Engineer: The target is a plasmid stabilization protein from the Patescibacteria group: MILRITKKASKKISKLETSISKQISIEILKLSQNPYSSQSKKLQSTENKYRIRIGSFRVIYKIDTQNKIISILRVADRKDIYRG

The starting nanobody, numbered sequentially like the target, is: EVQLVESGGGLVQPGGSLRLSCAASGRISDFNFMAWYRQAPGKGRELVAGIVLRHAIIYADSVKGRFTISRDNAKNTLYLQMNSLRPEDTAVYYCVATDPDTDDFDFGNSDSFAYWGQGTLVTVSS

Predicted complex (target, then binder):
Amino acid sequence: MILRITKKASKKISKLETSISKQISIEILKLSQNPYSSQSKKLQSTENKYRIRIGSFRVIYKIDTQNKIISILRVADRKDIYRG
Amino acid sequence: EVQLVESGGGLVQPGGSLRLSCAASGRISDFNFMAWYRQAPGKGRELVAGIVLRHAIIYADSVKGRFTISRDNAKNTLYLQMNSLRPEDTAVYYCVATDPDTDDFDFGNSDSFAYWGQGTLVTVSS
Repeated sequence: MILRITKKASKKISKLETSISKQISIEILKLSQNPYSSQSKKLQSTENKYRIRIGSFRVIYKIDTQNKIISILRVADRKDIYRG
Repeated sequence: EVQLVESGGGLVQPGGSLRLSCAASGRISDFNFMAWYRQAPGKGRELVAGIVLRHAIIYADSVKGRFTISRDNAKNTLYLQMNSLRPEDTAVYYCVATDPDTDDFDFGNSDSFAYWGQGTLVTVSS
């Protein structure tokens, strides 16, 4: 699949500690190869949006099956996900 | 204002090795997305290897196990170590990087990379 990453998500990842940033980057790359990981959960409130947990962080992504695109929309700490 | 300059291409026999270098002006550690693309005569541009978000590495299936991408931030240089070269690897190889101010990025589309080097020719001849 084609991998897209928003500027907001990439900037968030770049500001994280190196070990966490590396882990998230590797899991994002794995999603581009197989977007339906067993650790993924479809979000009920959004069309074709998914969440995967990586430590205390959540990666929010969208799948465009028609164009075979996976878009990484947001990376958030568990604490921040309830604030918007 | 980002300049990418490739070097290290040349003529090599099958089974041989080459190391490509890409010297960047001033900002390589700030790029989240860098890659090597190649273009064989009469073909489109294809991804060879990339560094995603400074840490995750992707390879085209055709080069896995033979090529290694790496980055030296102190020297501001991206590398591609090419081992066990085959005639099918003959191409012009390009170093590419995203614009750090770009909101979105598509690894599957070569047009998504804002900065391209001049290219370095690799010829693998039996």

Where does it sit?

Analyst: Its CDR2 residues L53, H55, A56 and I58 cover a target helix from S21 to L29. Binder F33, in CDR1, meets target I5, while CDR3 runs along target I2 to K7. All structures and outcomes here are computed, not measured.

Engineer: The start is our first incumbent. True or false: L to D at position 53, D to Y at 101 and D to E at 103 would favor binding.

Analyst: False; predicted binding is far worse, with no reliable placement. Originally, binder L53 nestles among target I5, S25 and I28, and binder D101 forms a salt bridge with target K7. Burying a charge or losing that bridge could each hurt.

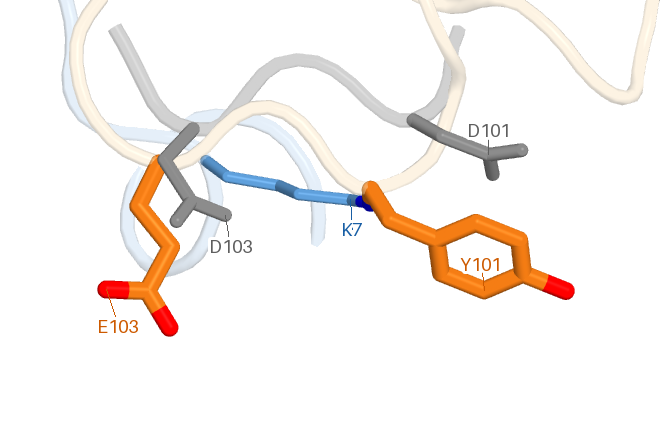
D to E at 103 and D to Y at 101 near target K7, with old side chains gray, new ones orange and target residues blue. Here and below, any dashes link polar atoms that lie close in one sampled model; some don't hold up in repeat predictions, and the text doesn't count them.

Engineer: Claim: a design with V to Y at position 52, A to W at 56 and F to D at 105 binds about as well as the incumbent.

Analyst: False; it is predicted to bind far worse and finds no convincing pose. Binder A56 fits against target S25, I26 and L29, where tryptophan may be too large. The other two original residues only graze the target, but their replacements could contribute.

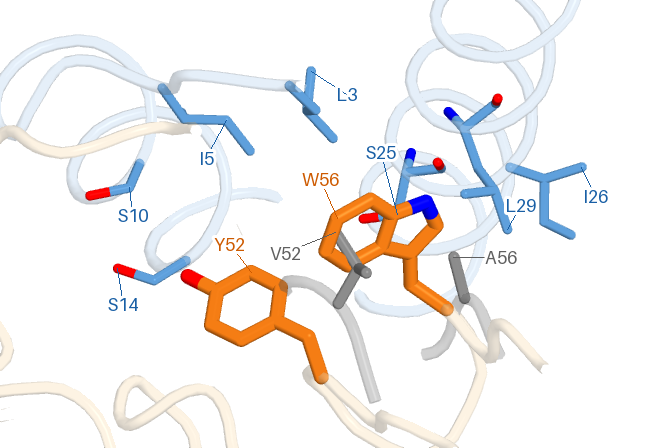
A to W at 56 and V to Y at 52, overlaid on the earlier pose near target L3, S25, I26 and L29.

Engineer: Gain, loss or no change from A to F at position 56 and D to Y at 106?

Analyst: A predicted loss, with the placement uncertain. A ring at 56 may crowd the target helix, though replacing binder D106, which rests on target I2, could also matter.

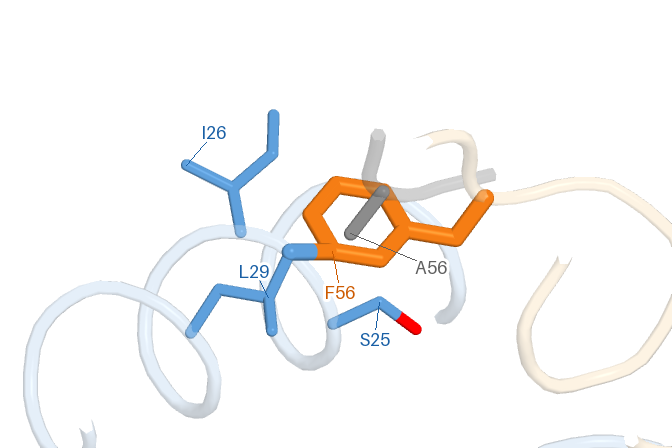
A to F at 56, beside target S25, I26 and L29.

Engineer: How would binding shift with F to D at position 33?

Analyst: It is expected to weaken, and no dependable pose emerges. Binder F33 covers target I5, and a carboxylate is probably a poor partner for that hydrocarbon side chain.

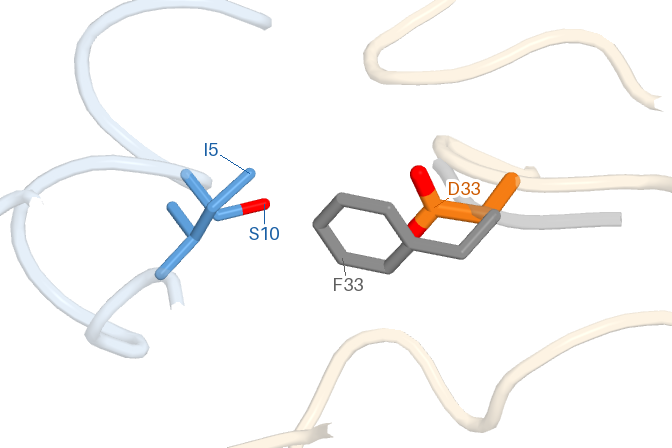
F to D at 33, with target I5 and S10.

Engineer: Say whether I to N at position 58 with D to E at 106 raises binding.

Analyst: It does in the prediction, and this design becomes the incumbent. Position 58 still touches target L29. Binder E106 keeps target I2 and adds a salt bridge to target R4, plausibly through its longer reach, though neither replacement is tested alone.

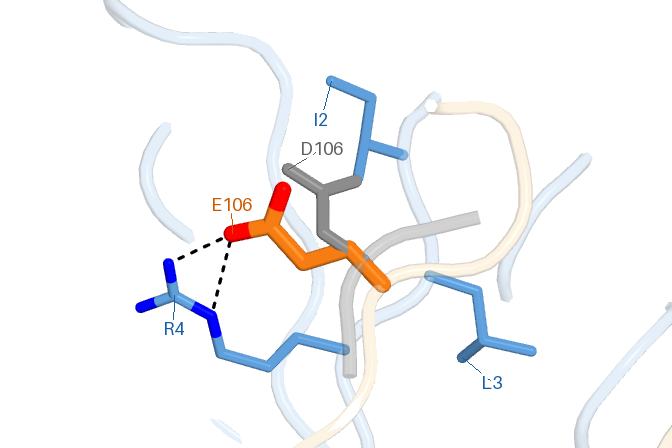
D to E at 106, with target I2, L3 and R4.

Engineer: True or false: F to Y at position 107 would favor binding.

Analyst: True, as modelled, and Y107 is carried forward. Both residues lie against target L3 and form a backbone hydrogen bond with it. Elsewhere, binder R54 gains contact with target S14. These contacts reveal no direct role for the added hydroxyl.

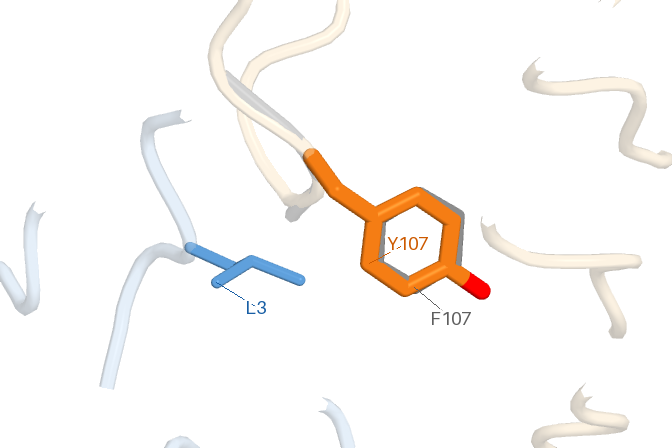
F to Y at 107, beside target L3.

Engineer: Claim: F to N at position 33 leaves binding about equal.

Analyst: False; predicted binding is worse. Position 33 loses its hold on target I5, although binder D104 picks up target T6. Since neutral asparagine and charged aspartate both suffer, the missing hydrophobic ring is the likely cause.

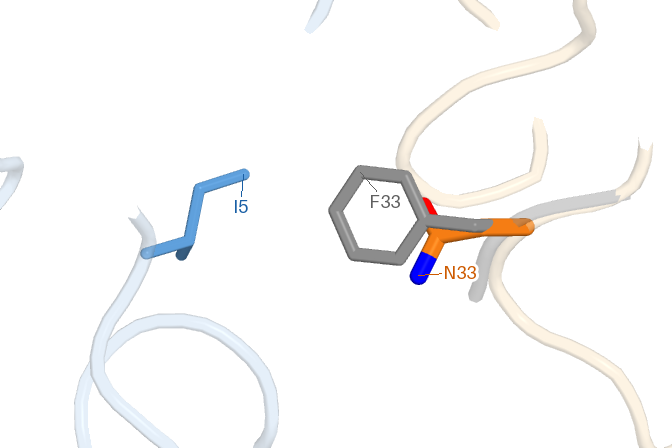
F to N at 33, with target I5.

Engineer: Gain, loss or no change from R to D at position 54?

Analyst: A large predicted loss, without a trustworthy pose. Binder R54 reaches target S14; aspartate is much shorter and reverses the charge, and either difference might matter.

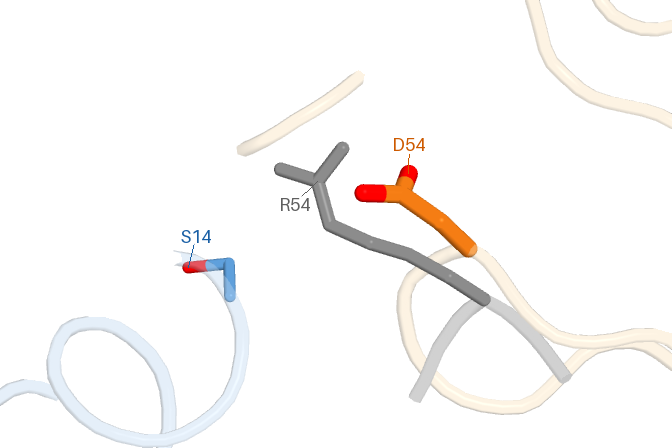
R to D at 54, with target S14.

Engineer: How would binding shift with H to Q at position 55 and D to S at 103?

Analyst: It is predicted to weaken. Binder H55 lies against target S21 and K22, whereas glutamine keeps only K22. Position 103 retains its backbone hydrogen bond to target K7 but gives up a negative charge near that lysine. Either could be responsible.

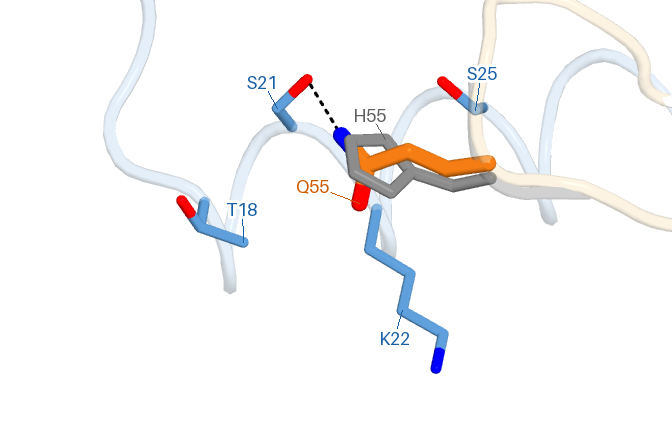
H to Q at 55, with target T18, S21, K22 and S25.

Engineer: Say whether D to N at position 101, Y to F at 107 and D to G at 111 raise binding.

Analyst: They don't; they lower predicted binding. Position 107 loses its backbone bond and close fit with target L3, a plausible cost even though binder F105 gains target I5. Position 101 still bonds to target K7, and 111 makes no lasting contact either way.

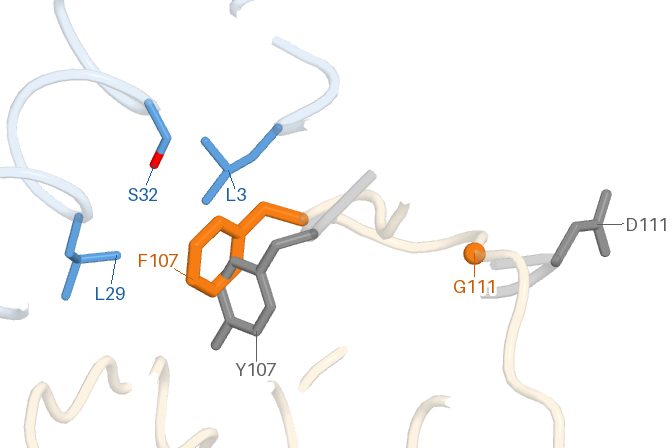
Y to F at 107 and D to G at 111, with the old binder overlaid on the new pose near target L3, L29 and S32.

Engineer: True or false: F to I at position 33, L to R at 53 and N to E at 58 would favor binding.

Analyst: False; they are predicted to disfavor it strongly, leaving no credible placement. Binder L53 sits among target I5, I13, S25 and I28, a mostly nonpolar patch that probably suits arginine poorly. The accompanying replacements, beside target I5 and L29, may share the blame.

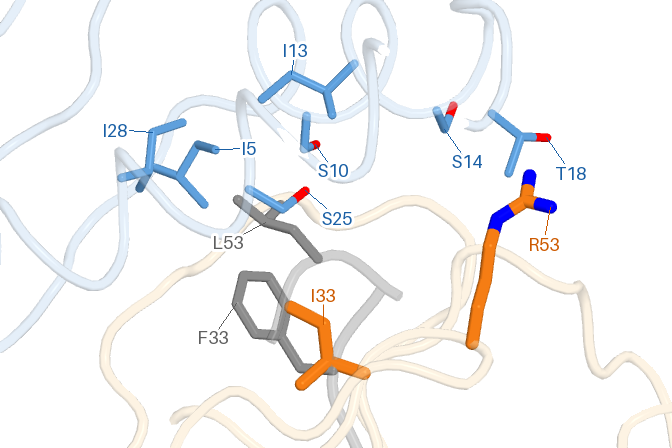
L to R at 53 and F to I at 33, overlaid on the earlier pose near target I5, I13, S25 and I28.

Engineer: Claim: a design with Y to F at position 107 and A to D at 114 matches the incumbent.

Analyst: False; its computed binding is worse. Binder F107 keeps the backbone bond to target L3 but loses the packing, while 114 has no stable contact before or after. This fits the earlier preference for tyrosine, without clearing the aspartate.

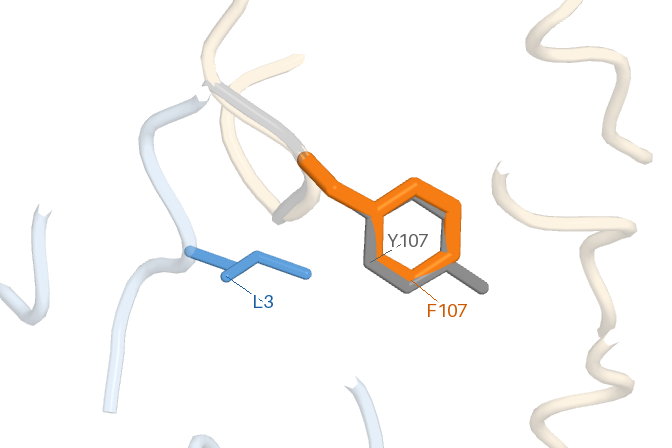
Y to F at 107, beside target L3.

Engineer: Gain, loss or no change from M to V at position 34, D to N at 101 and A to G at 114?

Analyst: A predicted gain, and all three enter the incumbent. Position 101 loses its hydrogen bond to target K7, binder D104 gains packing against target R4, and neither 34 nor 114 steadily touches the target. The contacts leave the gain largely unexplained.

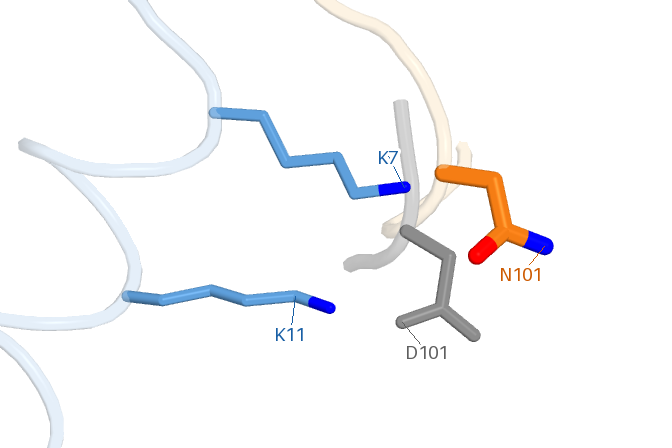
D to N at 101, with target K7 and K11.

Engineer: How would binding shift with R to L at position 54?

Analyst: It is expected to weaken sharply. Leucine still meets target S14, but binder F33 loses target I5. With aspartate also disfavored, arginine's length or positive charge may help seat the binder.

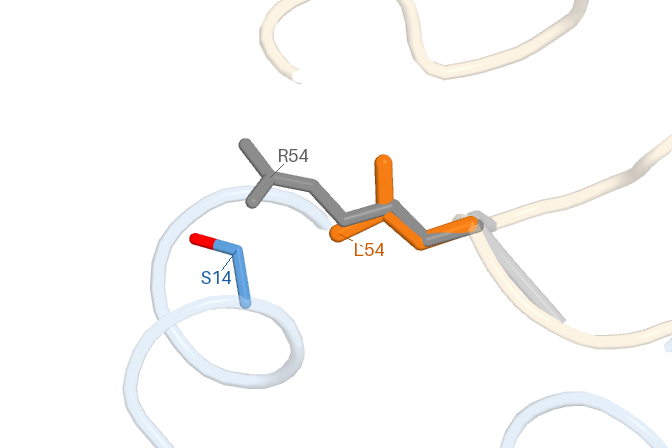
R to L at 54, beside target S14.

Engineer: Say whether D to P at position 104 raises binding.

Analyst: It doesn't; predicted binding falls steeply and the pose changes. Contact with target R4 survives, but the backbone hydrogen bond to target I5 disappears. Proline lacks an amide hydrogen and restricts the backbone, which probably disrupts pairing with the target strand.

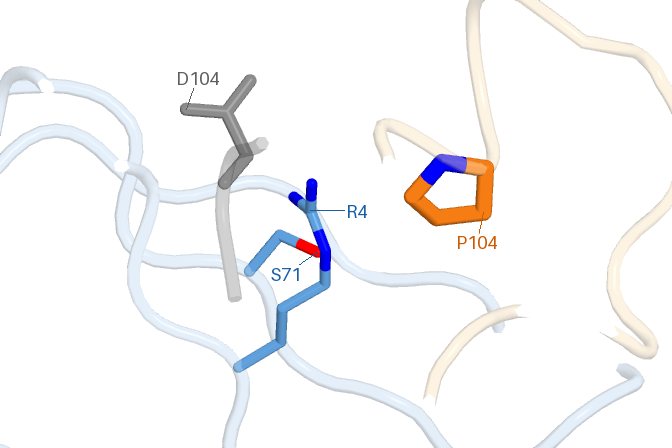
D to P at 104, with the old binder overlaid on the new pose near target R4 and S71.

Engineer: True or false: P to L at position 100 would favor binding.

Analyst: False; modelled binding is far worse. Proline only brushes target K7, whereas leucine rests against target K11. Proline's rigidity may do more for CDR3 than that added contact can.

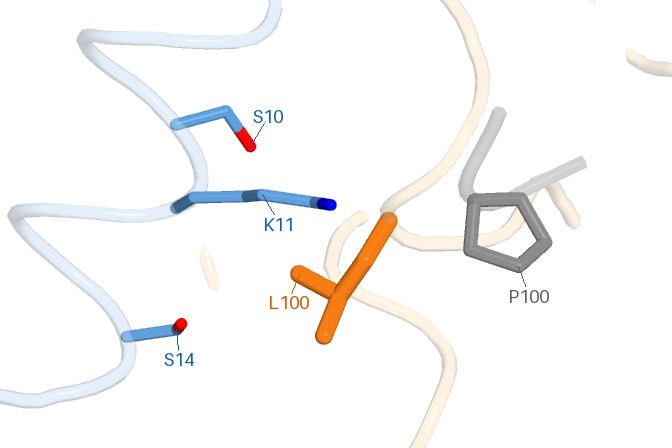
P to L at 100, with target S10, K11 and S14.

Engineer: Claim: I to L at position 57 leaves binding about equal.

Analyst: True, by prediction, so the incumbent keeps I57. Both similar side chains merely skim target L29, which probably explains the tolerance.

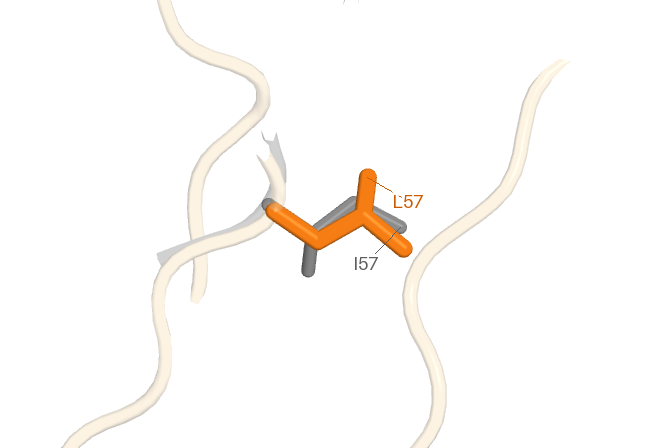
I to L at 57, with no target residue close enough to draw.

Engineer: Gain, loss or no change from V to Y at position 52 alone?

Analyst: A large predicted loss. Both residues only graze target L3 and S25, but with tyrosine, binder F33 comes off target I5. The bulky ring may disturb neighboring packing.

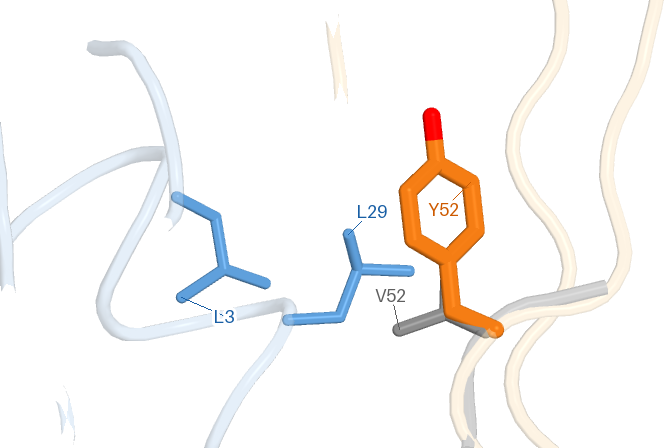
V to Y at 52, with target L3 and L29.

Engineer: Which design is best overall?

Analyst: The incumbent carrying V34, N58, N101, E106, Y107 and G114. It has a confidently modelled interface and is predicted to bind far better than the start: EVQLVESGGGLVQPGGSLRLSCAASGRISDFNFVAWYRQAPGKGRELVAGIVLRHAINYADSVKGRFTISRDNAKNTLYLQMNSLRPEDTAVYYCVATDPNTDDFEYGNSDSFGYWGQGTLVTVSS

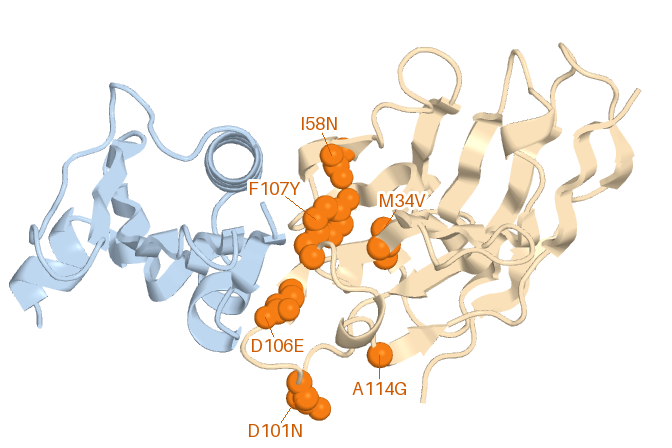
The final complex, with the target pale blue, the binder pale orange and side chains that differ from the start as orange spheres.

Engineer: What does this target want from a binder?

Analyst: The predictions favor hydrophobic cover for target I5 and its neighbors, supplied by binder F33 and L53. Against the helices, they favor arginine at 54 and, less certainly, histidine at 55 and a small residue at 56.

Along the target strand, they favor backbone pairing of binder 104 and 105 with target I5, and of a tyrosine at 107 with target L3. Glutamate at 106 offers target R4 a salt bridge, though its separate benefit is unproven.

They argue against small polar residues at 33, a bulky ring at 52, proline at 104 and trading the proline at 100 for leucine. Charge at 53 and aromatics at 56 also look unfavorable, but only on the evidence of combined replacements.